# Side-chain replacements in a minibinder against NhaR

NhaR is a transcriptional activator protein, here from Betaproteobacteria. The site combined a strand with neighboring helices and loops. All structures and binding effects were computed, and none was tested experimentally.

Target sequence: MDRINYKHLHYFWHVARAGSVTRAAGQLNVSMQTISGQITKLEQQLGRSLFRQQGRGLALTEAGRLALDYADRIFLLGEELETALADPLLDQTLRLAAGISDVVPKGIASRLLRPALRTNGRLRLSCGEGDFDELIGELGRHRLDLVLADRPVASGEQQQFQSWPLLRCPVQLLAAPELHARCQAGFPASLEQAPLLLPSRDNVLRRQLEHWFDANGVRPDLVGEFDDHALMETFARQGLGLLPAPVSPDGEADHPGLLPLGALDGVWEHYYVTASRRKLQHPALQAILQAWT

Starting binder (85 residues): RRFRRLSRLRFREEFRRDGRRSRFTLRMIFRFDGITIIVIVRRRRFGFRDRRDRDRFDRYFRQLRREYRDFVRSLIRYLERRRSS

Co-folded model of the target and the binder:
């Protein structure tokens, strides 16, 4: 099996992004014949044309679109590597890889991470998002230094990981203007049969919400269930249902297109940081713990 | 030391046939005064009542991009306030 020549792919990548061989030749300071030859060798190795003539211009074939898709990922990652290794202060740059659970609002995540920015000197902050179990897996593989989530690790995992509560937020209902107008008068009784968006059944907040509705004698109409806060908010902004959301501790929740209906007494969202017990000395983690605990 | 080279944002979406998961990757790189912030989001398509609602998927993608842009801007504004103090 012949491996793809990544130099040939790199020339292809530049031509595809530039939209012409002439422009790519100028950008790379090489002749057009050089670029064309490199791309021809790539196409011969693959047994597929990556470009086709479209009028007077150059267009990608289906194979070309696929190749560009992968080339973008390969060479963007390569640029990240080169940038990291070219840093003359590499040994003086603190690195923090943070996992953020997809149920955590990004304004909350930003606030929780702010103390990590108090470290003196240079910082490389990498933020990844995923579901909780996936992020804990990455934490155990040392691909993350900490995880921000709405729950602590299970008791069976406390030998390897430690969780700290950082913040507790009250929960409110938000609605797009038309739905807000229908539900504002007579809250909370006005919630009867009102369209509602909820986190999925395995979310801790959902149990509290269901209890609150029962205690207040209302039965909203569940119109959607979501694992992802941004997705749930997207539907709420379109007027499809009421959105439960935490009240920001700074008091200024930035929810464009959504208006508050009211707080849900006794309903709380809790946020935690989790780290491997092998990484408790990370300066950014310590700064976060000092600020929040 | 501004974010003049922030044009490396890449957004890509993979669709599969009915009953298959869709994935996308959002990668954003920001540099500010010795601080580099890299956001990598990998998402599967879940939780839609109407799996073929392309307009809602597009709004979701725009919302997610906006949230992460605002996330990074929030951190940068915090840094700016600290240096002003």
């Amino acid at each position: 099996m012949d491996r793809i020549n990544y130099k040939h792919l790199h020339y292809f990548w530049h031509v595809a992004r530039a939209g012409s061989v002439t422009r790519a030749a100028g950008q790379l300071n090489v002749s057009m014949q050089t670029i064309s030859g490199q791309i021809t060798k790539l196409e011969q190795q693959l047994g597929r044309s990556l470009f086709r003539q479209q009028g007077r211009g150059l267009a990608l074939t289906e194979a070309g679109r696929l190749a560009l898709d992968y080339a973008d990922r390969i060479f963007l990652l390569g640029e990240e590597l080169e940038t990291a290794l070219a840093d003359p202060l590499l040994d003086q740059t603190l690195r923090l890889a943070a996992g953020i659970s997809d149920v955590v609002p990004k304004g909350i995540a930003s606030r929780l991470l702010r103390p990590a920015l108090r470290t003196n000197g240079r910082l490389r902050l990498s933020c990844g998002e995923g579901d909780f179990d996936e992020l804990i897996g990455e934490l155990g593989r040392h691909r993350l230094d900490l995880v921000l989530a709405d729950r602590p690790v299970a008791s069976g995992e406390q030998q390897q990981f430690q969780s700290w509560p950082l913040l507790r937020c009250p929960v409110q209902l938000l609605a797009a203007p038309e739905l807000h107008a229908r539900c504002q008068a007579g809250f909370p009784a006005s919630l009867e049969q009102a369209p509602l968006l909820l986190p999925s059944r395995d979310n801790v907040l959902r149990r509290q919400l269901e209890h609150w509705f029962d205690a207040n004698g209302v039965r909203p109409d569940l119109v959607g269930e979501f694992d992802d806060h941004a997705l749930m908010e997207t539907f709420a902004r379109q007027g499809l249902g009421l959105l439960p959301a935490p009240v920001s501790p700074d008091g200024e929740a930035d929810h464009p297109g959504l208006l508050p209906l009211g707080a849900l007494d006794g309903v709380w969202e809790h946020y935690y940081v989790t780290a491997s017990r092998r990484k408790l000395q990370h300066p950014a983690l310590q700064a976060i713990l000092q600020a929040w605990t | 030391r501004r974010f003049r080279r922030l044009s490396r944002l890449r957004f890509r979406e993979e669709f599969r046939r009915d009953g298959r998961r869709s994935r996308f990757t959002l990668r954003m790189i920001f540099r500010f005064d010795g601080i580099t912030i890299i956001v990598i989001v990998r998402r599967r398509r879940f939780g839609f009542r109407d799996r073929r609602d392309r307009d809602r998927f597009d709004r979701y993608f725009r919302q997610l991009r906006r949230e992460y842009r605002d996330f990074v801007r929030s951190l940068i504004r915090y840094l700016e306030r600290r240096r002003s103090s």

The binder's second strand paired with the target backbone from L123 to E129, while its second helix lay across target residues 106–118 and 228–238. Each design was made from, and compared with, the best one so far, called the parent.

## Design 1: R10H, R49K, F71K and L75R

Predicted binding dropped sharply with R10H, R49K, F71K and L75R. No reliable complex was obtained. In the parent, binder R10 and R49 lacked stable contacts, whereas F71 sat among target I100, K106, A109, S110, L113 and C127, and L75 touched target S110, R114 and L117. Placing positive charges on this partly nonpolar, partly basic surface was the likeliest cause.

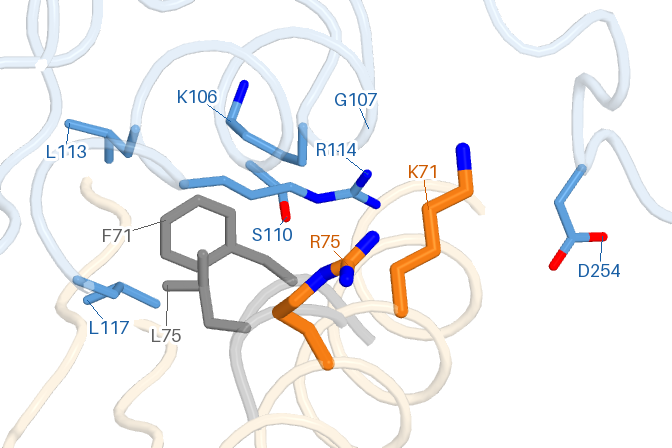
F71K and L75R laid onto the parent's pose near target K106, L113 and L117, with old side chains gray, new ones orange and target residues blue. Dashes in these pictures mark polar contacts in a single prediction; a bond that most other predictions lack is treated as absent in the text.

## Design 2: E14V

The E14V variant kept about the same predicted affinity. This binder loop position had no stable contact, and valine only grazed target D69. A few contacts disappeared elsewhere, including a backbone hydrogen bond to target E129. The parent was retained.

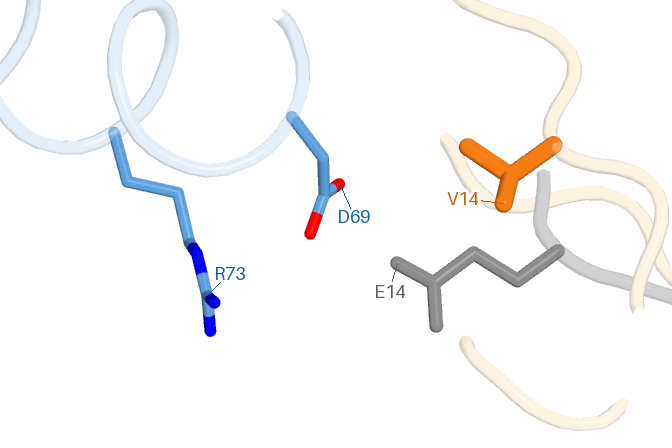
E14V with target D69 and R73.

## Design 3: R10H, R56E, S74W and R82K

With R10H, R56E, S74W and R82K, modeled binding deteriorated. The binder could not be placed with confidence. Its R56 had rested on target F235, R82 on target R118, and S74 had hydrogen-bonded to target S110 and R114. Tryptophan may have been too bulky for that small polar position, though its effect was not isolated.

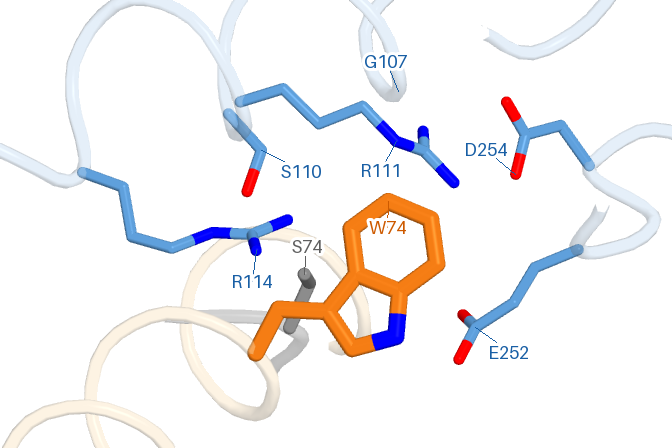
S74W with target S110, R111 and R114.

## Design 4: R10L, G34E, V39K and R43K

The variant carrying R10L, G34E, V39K and R43K was predicted to bind worse than the parent. Its placement was uncertain. Three replacements fell along the pairing segment, where binder G34 had bonded to the target L123 backbone, V39 had brushed target C127, and R43 had formed salt bridges with target E129 and D228. New charges at 34 or 39 may have disturbed the pairing.

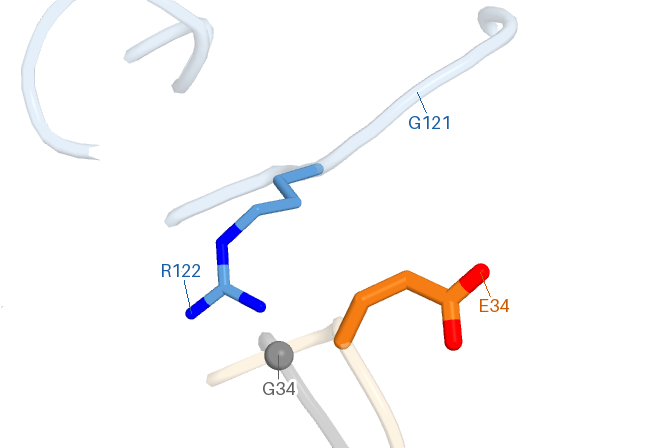
G34E with target G121 and R122.

## Design 5: R27A, I38L, F46Y and Y60W

Computed binding went down with R27A, I38L, F46Y and Y60W. No dependable pose emerged. Alanine could not keep binder R27's salt bridge to target E80, and leucine favors strands less than I38, which had paired with target L125 and C127. Either could have mattered, as could the changes to binder F46 and Y60, both beside target L231.

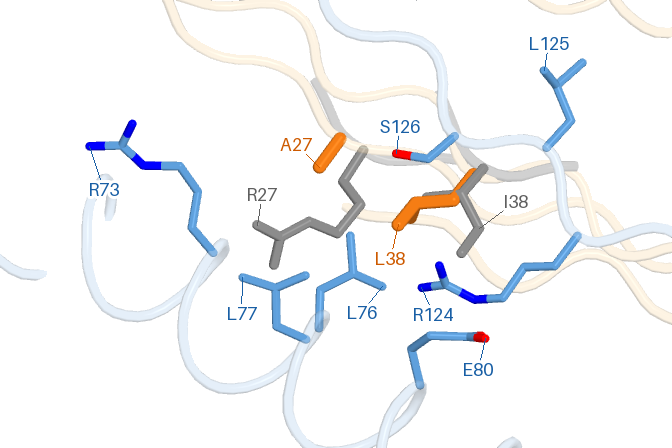
I38L and R27A with target L76, E80, L125 and S126.

## Design 6: G34N, R56Y, Y60W and E67Q

The G34N, R56Y, Y60W and E67Q variant gained predicted affinity. The binder shifted, and its N34 kept the backbone bond to target L123 while adding a hydrogen bond to the target G121 backbone. Binder Y56 covered target L231 as well as F235, and W60 stayed on L231 but lacked tyrosine's hydrogen bond to target D228. Binder Q67 removed a negative charge near target E233.

Aromatic packing and reduced repulsion plausibly helped, although credit could not be divided. All four replacements were carried forward.

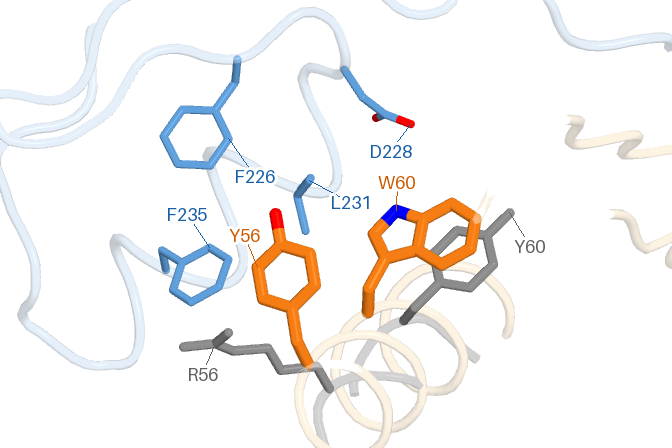
Y60W and R56Y with target D228, L231 and F235, the old binder laid onto the new pose.

## Design 7: E14R

For E14R, the prediction was weaker binding. Binder E14 had lain near the like-charged target E79, but arginine ended up near target R17, apparently trading one repulsion for another. A backbone bond to target E129 and a salt bridge to target D102 were also lost. The parent was kept.

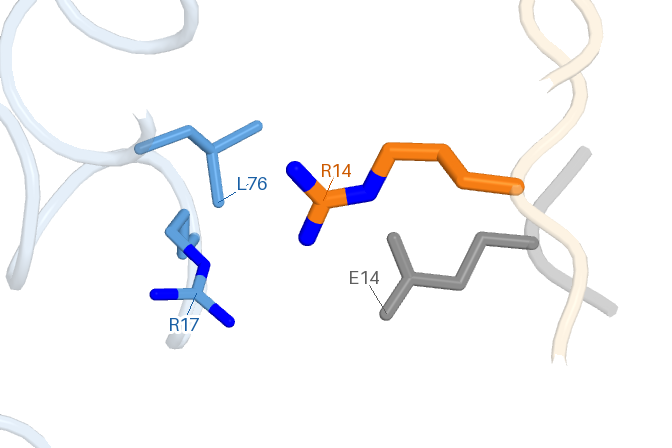
E14R with target R17 and L76.

## Design 8: R23Y, R27E and F71M

According to the model, R23Y, R27E and F71M gave poorer binding than the parent. The pose moved, and binder R23's salt bridges to target D69 and D72 vanished, along with R27's to target E79. Binder M71 reached only target I100 and S110, leaving much of the phenylalanine's pocket untouched. Both charge pairing and pocket filling probably suffered.

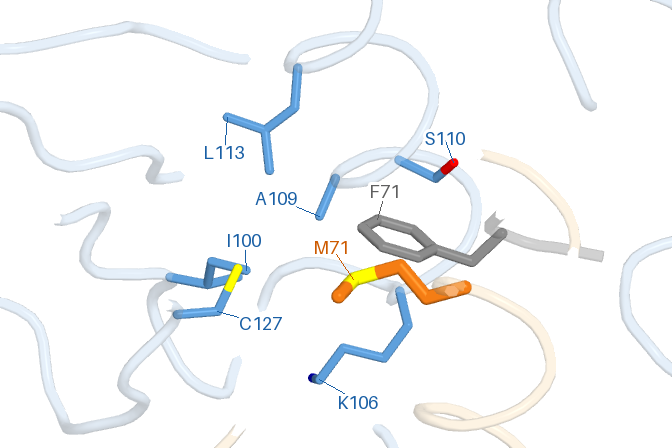
F71M with target I100, K106, S110, L113 and C127.

## Design 9: E14R, Y68W and S74D

Predicted binding rose with E14R, Y68W and S74D. Binder W68 preserved tyrosine's contacts with target K106 and E129, including the hydrogen bond to E129, and its larger ring also reached target I100 and C127. Binder D74 still bonded to target S110 and now formed a salt bridge with target R114.

Binder R14 made no lasting contact and had been unfavorable alone, so the gain probably came from position 68, 74 or both. All three replacements entered the parent.

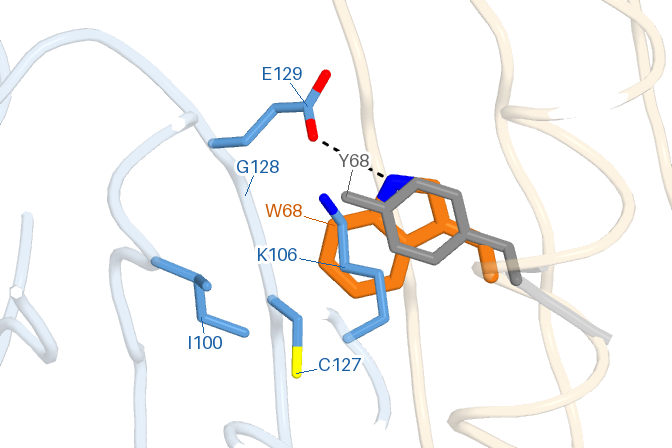
Y68W with target I100, K106, C127 and E129.

## Design 10: D18F, R20S and Y78Q

The D18F, R20S and Y78Q variant lost computed affinity. Binder Y78 had lain against target R114 and L117 and hydrogen-bonded to target R118, whereas glutamine touched only R114. Binder F18 picked up a contact with target D72, and position 20 remained unengaged. Losing the aromatic ring seemed the most likely explanation.

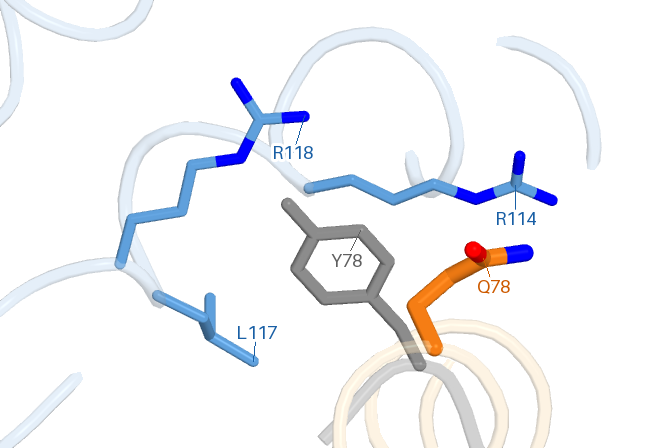
Y78Q with target R114, L117 and R118.

## Design 11: R16Y, R20D, R21Y and W68A

Modeled binding deteriorated greatly with R16Y, R20D, R21Y and W68A. Binder Y16 touched target R17 and L76, while positions 20 and 21 had no stable contacts before or after. Alanine at binder position 68 gave up every tryptophan contact, with target I100, K106, C127 and E129. That vacancy probably outweighed any benefit in the loop.

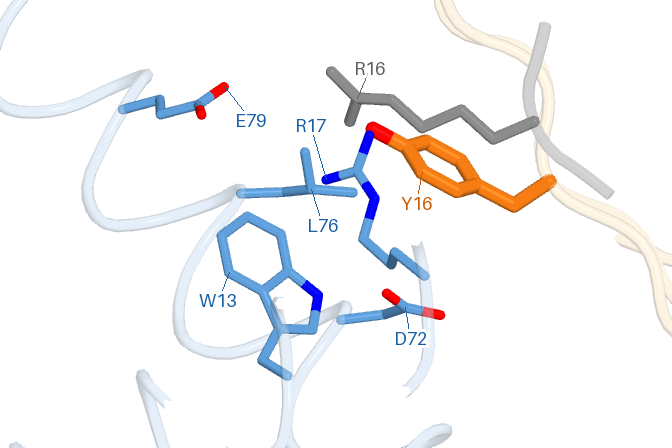
R16Y with target W13, R17 and L76.

## Design 12: R43K

The R43K variant was predicted to bind better than the parent. Lysine maintained the salt bridges to target D102, E129 and D228 and added packing against E129. Elsewhere, binder R27 gained contact with target L76, Y56 with target L240, and R59 a hydrogen bond to target Q238.

The slimmer cation may have fitted this acidic cluster more comfortably. R43K was carried forward, and its effect alone suggested that other replacements had caused the loss in design 4.

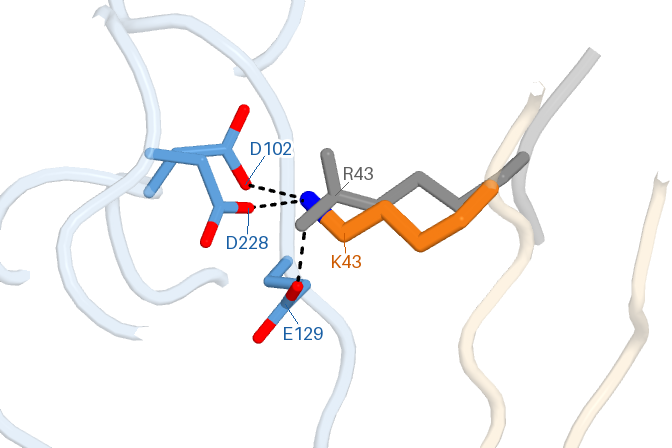
R43K with target D102, E129 and D228.

## Design 13: T25Y

Predicted binding changed little with T25Y. On the binder's first strand, threonine had only skimmed target D72. Tyrosine lay against target L76, but binder R27 lost its own contact there, so the exchange may have canceled out. The parent stayed in place.

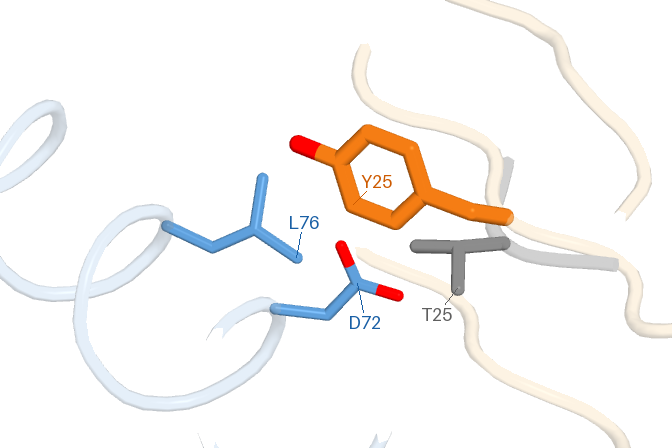
T25Y with target D72 and L76.

## Design 14: V39I, I40N, R45Y and Q63L

The V39I, I40N, R45Y and Q63L variant gained modeled affinity. Binder I39 made fuller contact with target C127, and N40 kept its backbone bond to C127 while adding a hydrogen bond to target E80. Binder position 45 remained unengaged. Binder L63 gave up glutamine's hydrogen bonds to target E233 and R237 but packed against both, plus target A230 and T234.

Broader nonpolar contact and the new hydrogen bond could each have contributed. All four replacements were adopted.

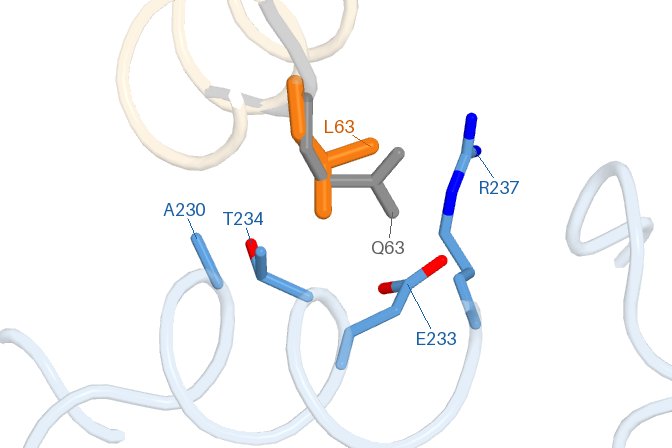
Q63L with target A230, E233, T234 and R237.

## Design 15: F11I, N34P, R42L and Y56F

For F11I, N34P, R42L and Y56F, the prediction was much weaker binding. No trustworthy complex was obtained. Proline lacks a backbone NH and could have disrupted binder N34's pairing with target L123, while leucine could not reproduce binder R42's salt bridges to target D69 and D72. Binder F11 had no stable contact, and Y56F preserved the ring beside target F235, making these less likely causes.

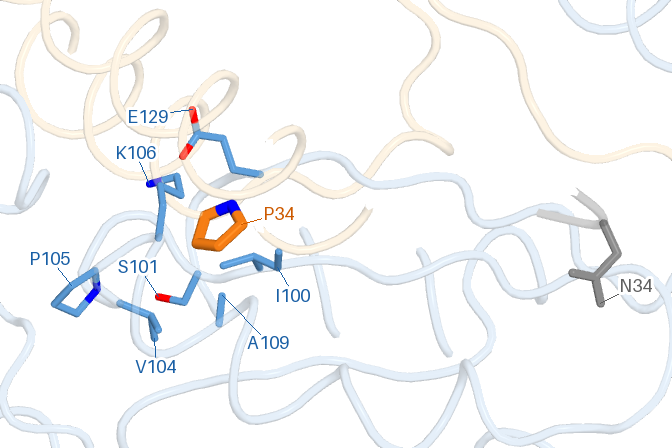
N34P, with the variant laid onto the parent's pose and target I100, P105, K106 and E129 drawn.

## Final design

Design 14 was the best overall, with a confidently modeled interface and far better predicted binding than the start. It carried E14R, G34N, V39I, I40N, R43K, R45Y, R56Y, Y60W, Q63L, E67Q, Y68W and S74D.

Final sequence: RRFRRLSRLRFRERFRRDGRRSRFTLRMIFRFDNITIIINVRKRYFGFRDRRDRDYFDRWFRLLRRQWRDFVRDLIRYLERRRSS

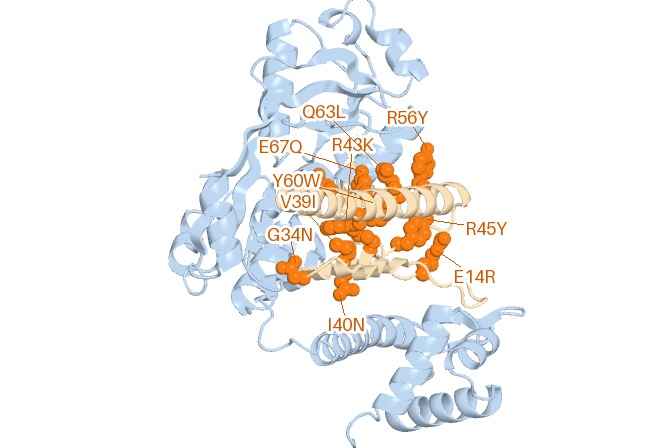
The final complex, with the target pale blue, the binder pale orange and side chains differing from the start as orange spheres.

## What the predictions favor at this site

The predictions favored continuous backbone pairing between binder residues 34–40 and target L123–C127, with asparagines at the ends and mostly isoleucine between. On the binder helix, they favored large aromatics at 68 and 71 over target I100 and C127, with L75 and Y78 covering target L117. Binder Y56, W60 and L63 suited the target surface around L231 and F235.

Charges were favored opposite complementary partners: binder K43 at target D102, E129 and D228, binder arginines 23, 27 and 42 along the acidic target helix, and binder D74 beside target R114. Neutral binder Q67 suited the position near target E233.

Changes to avoid, inferred mostly from combined replacements, were shrinking binder aromatics 68, 71 and 78, putting positive charges at 71 and 75, removing salt-bridging arginines, and introducing proline at 34.